Interviewer: The site on glycine cleavage system H protein mixes hydrophobic side chains with acidic ones and exposed backbone. How does a binder cover the greasy parts without stranding polar groups away from water? We begin with a 64-residue minibinder.

Target: MSDIPGDLKFLKSHEWVRIEDNNRAIVGISDHAQNLLGDLVYVELPNIGDHLDAGTTAAVIESVKAASDIYSPVTGKVIEVNTTLSDKPETINEDPYGEGWIMVIEMQAPEEISDLLSPDDYTKVLESDEH

Starting binder: SLADLPVLSAEELDAMLEDVKEHAREMQALRKKNPSPAFKEALLRPWRAELQSLRDHLIVYEAQ

Co-folded model of the target and the binder:
Amino acid sequence: MSDIPGDLKFLKSHEWVRIEDNNRAIVGISDHAQNLLGDLVYVELPNIGDHLDAGTTAAVIESVKAASDIYSPVTGKVIEVNTTLSDKPETINEDPYGEGWIMVIEMQAPEEISDLLSPDDYTKVLESDEH
Amino acid sequence: SLADLPVLSAEELDAMLEDVKEHAREMQALRKKNPSPAFKEALLRPWRAELQSLRDHLIVYEAQ
């Protein structure tokens, strides 16, 4: 089992969130998620300026195995997207917690952070998926 | 039907994968020039069919 970064929050759908200053939330998918998906071939990024509601589809990824929605963990406005993923979607497979980030959201409802999974709670999700 | 698909070699599957990746990059470049939703869907539909064909052949290959 790969290490789960201790500074992140998670969704049950395997998105990770790094909460930073100025209500910034950096979003990607976990190492577990990229392993399940296999080689990524396409990423549909959101547009800068888009409004997202927590739990709604923000991006779509396609792999050699499946298509998967990427859900926004928080309500807010998209302020950055990782344009490298348009040309090199495999960056997510190579470095899911670093260069494989997908988007940055400026949170409008920071209290939603309390609804996200801790690393320990996410580890429990991973243990369930192994069955 | 997957039962009717030929079993491709690993080299043939790799070539299909590289085609899917190259066509995805080409599609993204074209979308930058014309960002309309209708144009996006017109590009995505045939590309998704190509991707689904690769997925189907991978299933057959892995069953060997």

Designer: It approaches with two helices. Every structure and change in binding here is computed, not measured.

Interviewer: With W47F+L58V, would the binder hold the target more firmly?

Designer: Yes, more firmly in the prediction, so this becomes the baseline. On helix 2, Trp47 touches target Val41, Tyr42 and Glu62, whereas Phe47 keeps only Tyr42. Val58 gives up a marginal contact with target Val64. Lost contacts don't explain a gain, and this pair alone cannot assign credit.

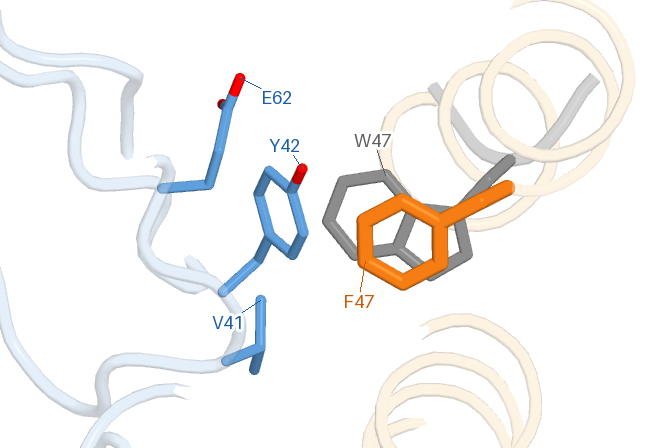
W47F beside target Val41, Tyr42 and Glu62, with the old side chain gray, the new one orange and target residues blue. Here and below, any dashes link polar atoms that lie close in one sampled model; the discussion ignores those that don't recur across predictions.

Interviewer: Would K40R+L44W bind any differently from the baseline?

Designer: Yes, more weakly, as modelled. On helix 2, Arg40 loses the salt bridge Lys40 makes with target Glu44, while Trp44 rests on target Tyr42 as leucine does. New helix 1 contacts apparently don't compensate.

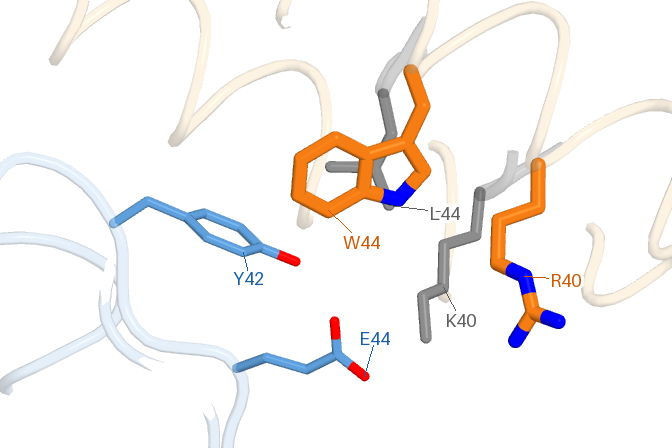
K40R+L44W beside target Tyr42 and Glu44.

Interviewer: Should L17R+V58I count as a gain-of-binding variant?

Designer: No, it loses predicted binding. Leu17 on helix 1 lies against target Val64, but Arg17 finds no stable partner. Although binder Ile58 and Leu54 now reach that valine, placing a charge near a hydrophobic patch may cost more.

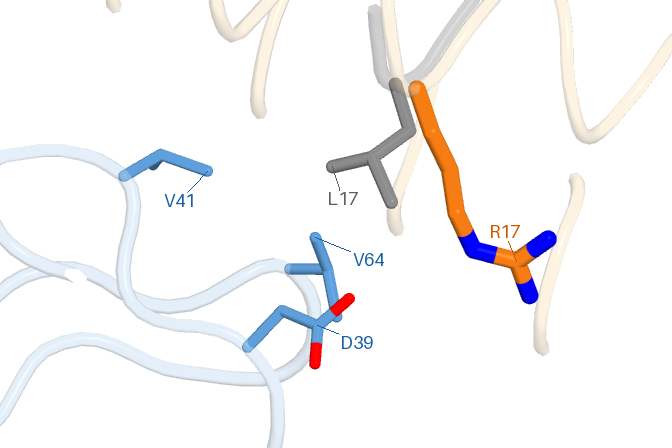
L17R with target Asp39, Val41 and Val64.

Interviewer: Compared with the baseline, does R31E improve binding?

Designer: No, predicted binding declines sharply. Arg31 on helix 1 hydrogen-bonds to target Tyr42 and pairs with target Glu44. Glu31 only grazes the tyrosine, and its negative charge probably repels the glutamate.

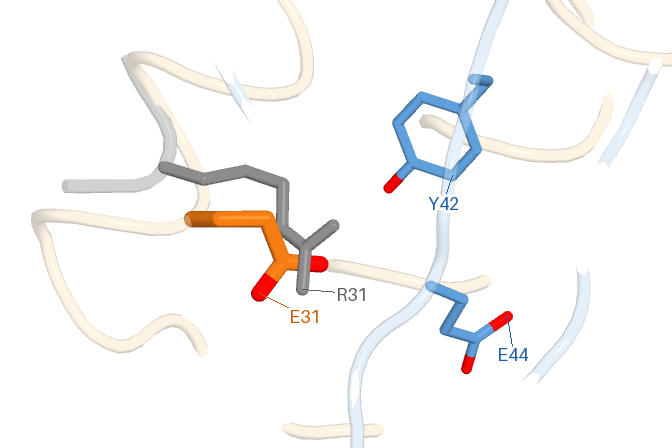
R31E beside target Tyr42 and Glu44.

Interviewer: Does the binder bind better with A24S+D56N?

Designer: Yes, better by prediction, and both mutations join the baseline. Ala24 on helix 1 hardly reaches target Val41, while Ser24 hydrogen-bonds to its backbone. Binder position 56 has no lasting contact either way. A small hydroxyl satisfying exposed backbone is a plausible reason, though the mutations aren't separated.

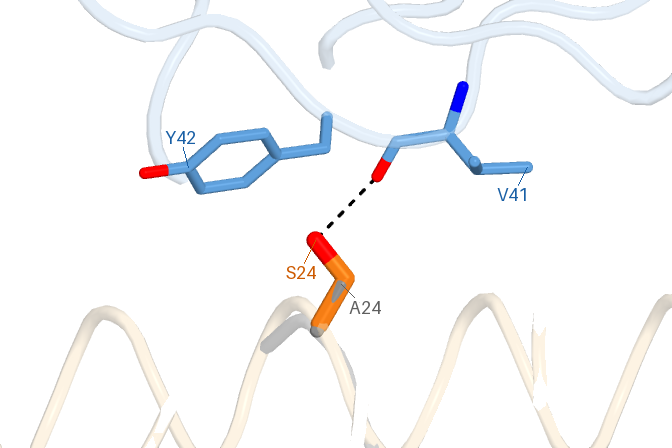
A24S beside target Val41 and Tyr42.

Interviewer: Would F47N+R55M give a firmer hold?

Designer: No, a far weaker one is predicted. In the baseline, Phe47 meets target Tyr42, and Arg55 on helix 2 pairs with target Glu62 and hydrogen-bonds to the backbone of target Ser63 and Ala66. The variant cannot be placed reliably, so its contacts are unknown. Losing the ring, the charged hydrogen-bond donor or both could be responsible.

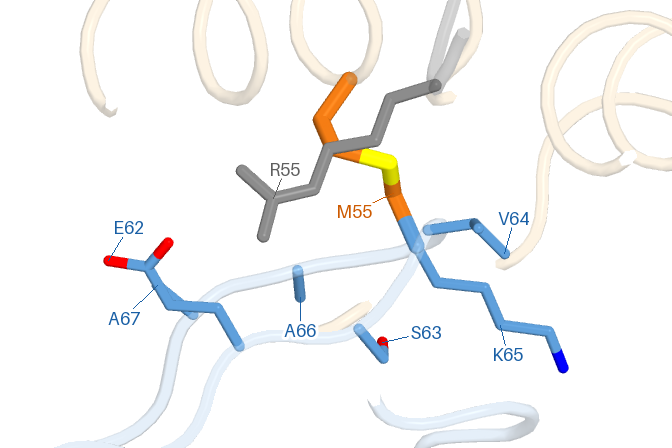
R55M with the target stretch from Glu62 to Ala67.

Interviewer: Would F47W alone make any difference?

Designer: Yes, modelled binding is weaker. Tryptophan regains target Val41 and Glu62 alongside Tyr42, yet this reversal shows that phenylalanine is preferred. Perhaps the larger ring fits awkwardly; the contacts don't say.

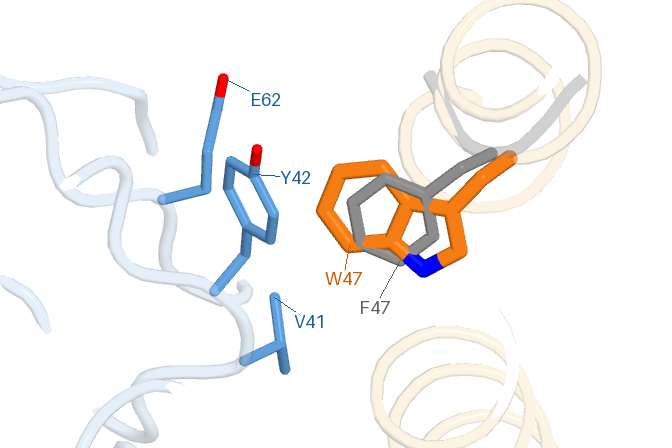
F47W beside target Val41, Tyr42 and Glu62.

Interviewer: Is K40Y+R55S a gain-of-binding variant?

Designer: No, the predicted loss is large. Tyr40 trades the salt bridge with target Glu44 for a hydrogen bond to target Tyr42. Ser55 touches target Val64 and bonds to its backbone, but lacks arginine's reach and charge for target Glu62. Losing that network is a likely cause, though both positions change.

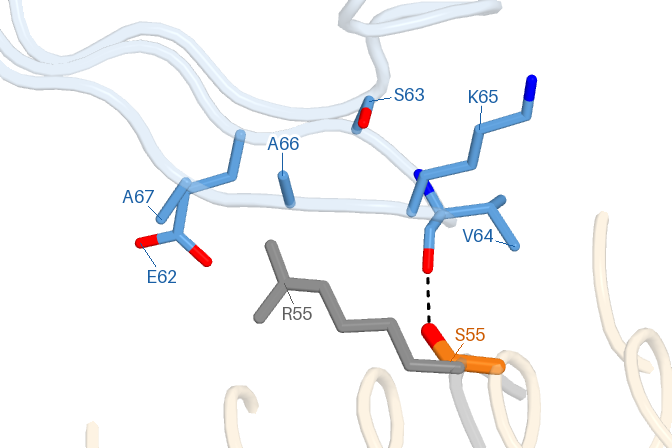
R55S with target residues Glu62 through Ala67.

Interviewer: Does R31F+L54F improve on the baseline?

Designer: No, computed binding falls steeply. Phe31 lies against target Tyr42 but cannot reproduce arginine's hydrogen bond there or its salt bridge with target Glu44. On helix 2, Phe54 meets target Val64 more fully than leucine does. Binder Gln28 also loses its bond to the target Val43 backbone, so added packing seems a poor exchange for polar contacts.

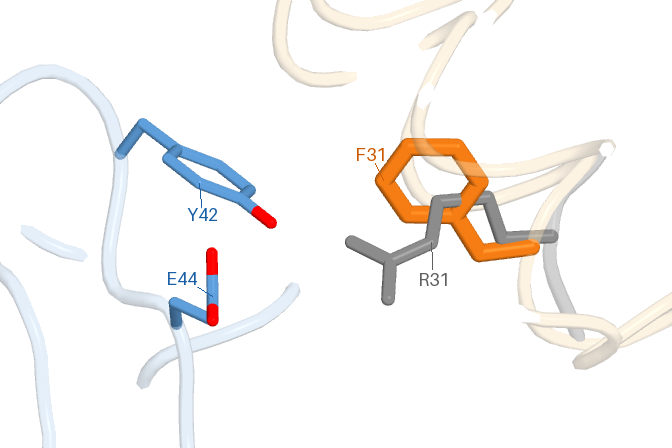
R31F beside target Tyr42 and Glu44.

Interviewer: Is binding better with V20I?

Designer: No, it is predicted to be worse. Both side chains sit against target Val41 from helix 1, but binder Gln28 loses its backbone bond to target Val43. The extra carbon may nudge the helix out of position.

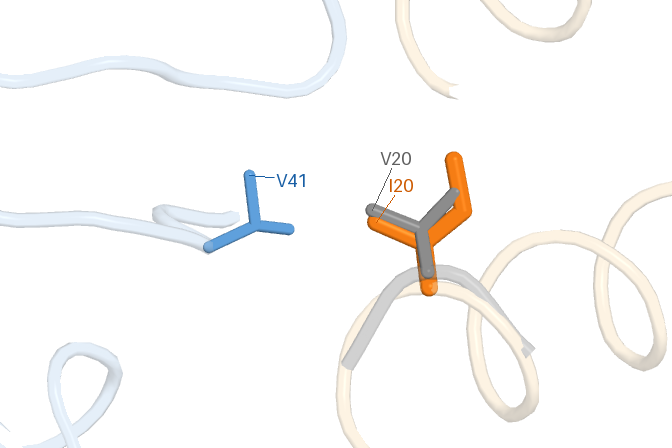
V20I beside target Val41.

Interviewer: With K21R, would the binder hold on more firmly?

Designer: Yes, a firmer hold is predicted, making this the baseline. Lys21 on helix 1 merely brushes target Val41. Arg21 settles against it, hydrogen-bonds to the target Leu40 backbone and forms a salt bridge with target Glu90. The charge is unchanged, so arginine's broad, branched tip probably matters, engaging several partners at once.

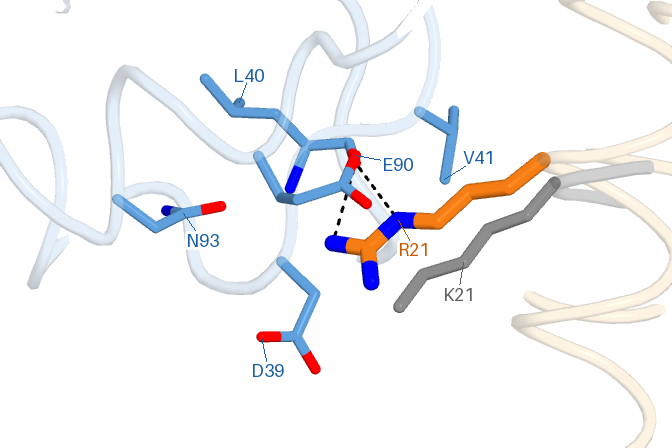
K21R with target Leu40, Val41 and Glu90.

Interviewer: Would L44I+R55N bind any differently?

Designer: Yes, far more weakly in the prediction. Ile44 nearly loses target Tyr42. Asn55 touches target Val64 and Lys65 but makes neither arginine's salt bridge nor its backbone bonds. Both losses may contribute.

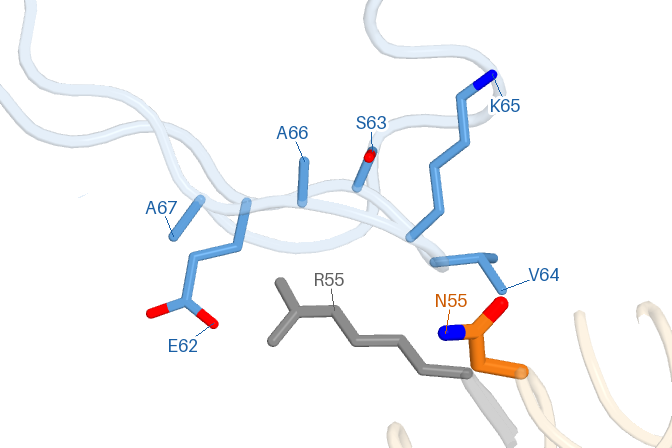
R55N with target residues Glu62 through Ala67.

Interviewer: Should L54A be considered a gain in binding?

Designer: No, it is a large predicted loss. Leu54 covers target Val64 in this baseline, and alanine falls short. That suggests this hydrophobic contact matters considerably.

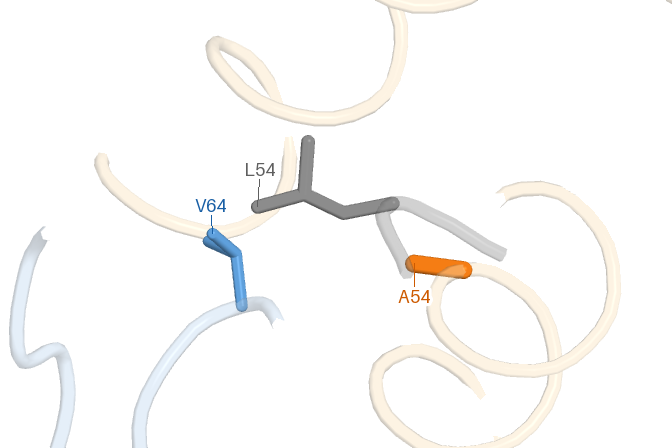
L54A beside target Val64.

Interviewer: Against the baseline, does R21N improve binding?

Designer: No, expected binding declines greatly. Asn21 only skims target Leu40 and Val41, losing the backbone bond and the salt bridge to target Glu90. Polarity without length or charge seems insufficient.

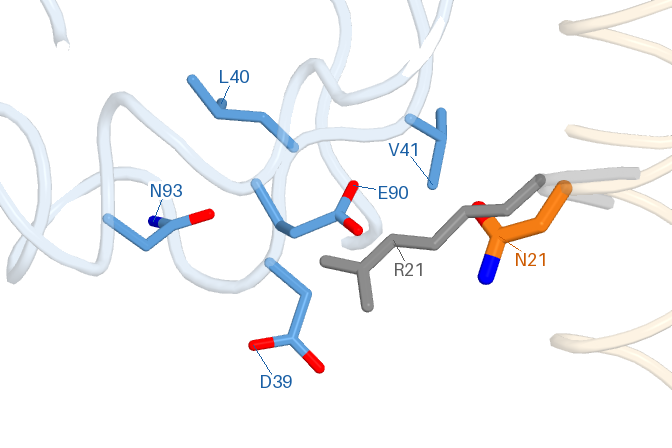
R21N with target Leu40, Val41 and Glu90.

Interviewer: Does the binder do better with K40A?

Designer: No, about the same by prediction, so Lys40 stays. Alanine drops the salt bridge to target Glu44, which evidently adds little, perhaps because binder Arg31 already pairs with that acid.

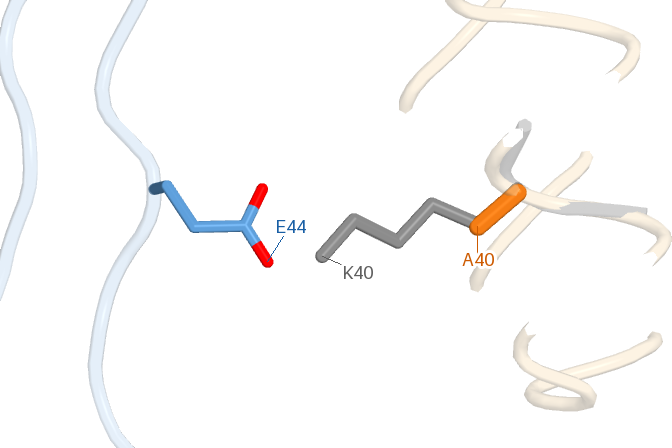
K40A beside target Glu44.

Interviewer: Would K40R+L54H grip the target more firmly?

Designer: No, much less firmly, as computed. No trustworthy bound arrangement emerges to show what becomes of the contacts with target Glu44 and Val64. Polar histidine may suit the valine poorly, consistent with L54A, but Arg40 cannot be cleared of blame.

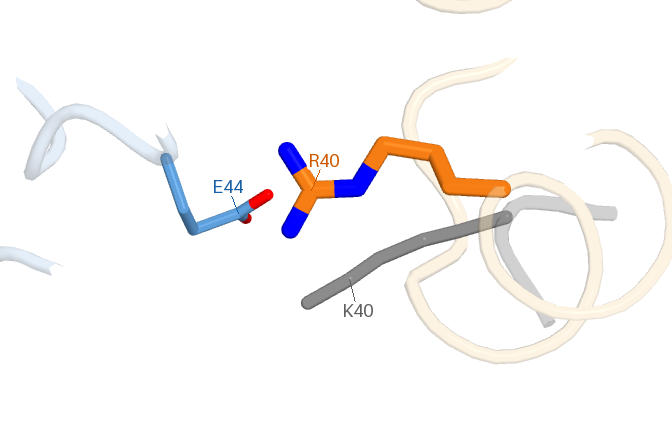
K40R near target Glu44, with the variant laid onto the baseline's pose.

Interviewer: Would R21V change binding?

Designer: Yes, it is predicted to be far weaker. Val21 scarcely reaches target Val41 and loses the polar links to target Leu40 and Glu90. Together with lysine and asparagine, this suggests the position needs reach, charge and arginine's hydrogen-bonding geometry.

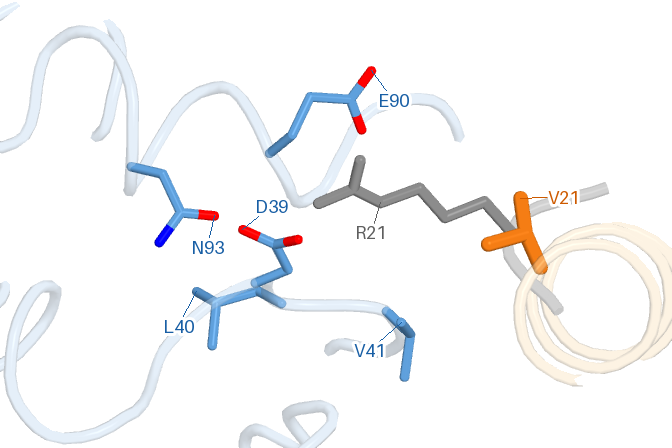
R21V with target Leu40, Val41 and Glu90.

Interviewer: Which design comes out best overall?

Designer: The one carrying K21R+A24S+W47F+D56N+L58V. Its predicted binding is far better than the starting binder's, and its interface is modelled with confidence.

Final binder: SLADLPVLSAEELDAMLEDVREHSREMQALRKKNPSPAFKEALLRPFRAELQSLRNHVIVYEAQ

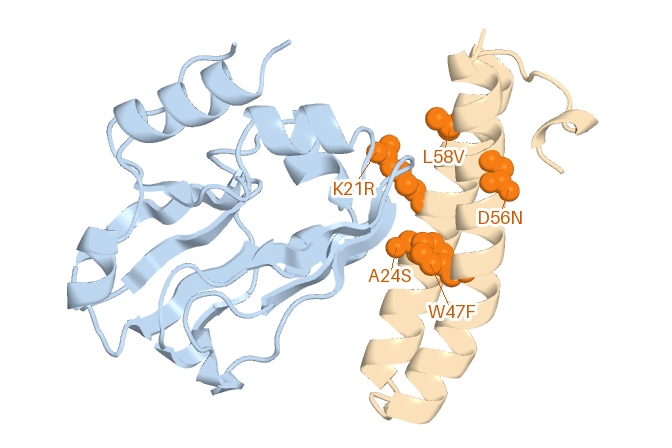
The final complex, with the target pale blue, the binder pale orange and side chains that differ from the start as orange spheres.

Interviewer: What does this target want from a binder?

Designer: The predictions favor arginines that combine a salt bridge with hydrogen bonds. Binder Arg21 engages target Glu90 and the Leu40 backbone, and Arg31 engages target Glu44 and Tyr42. Arg55 engages target Glu62 and nearby backbone, although its evidence comes only from paired mutations.

They also favor closely fitted hydrophobic residues: binder Val20 on target Val41, Phe47 on target Tyr42 and Leu54 on target Val64. Binder Ser24 and Gln28 bond to strand backbone and plausibly help, while Lys40 can give way to alanine. Avoid shortening those arginines or removing their positive charge, enlarging positions 20 or 47, and trimming Leu54.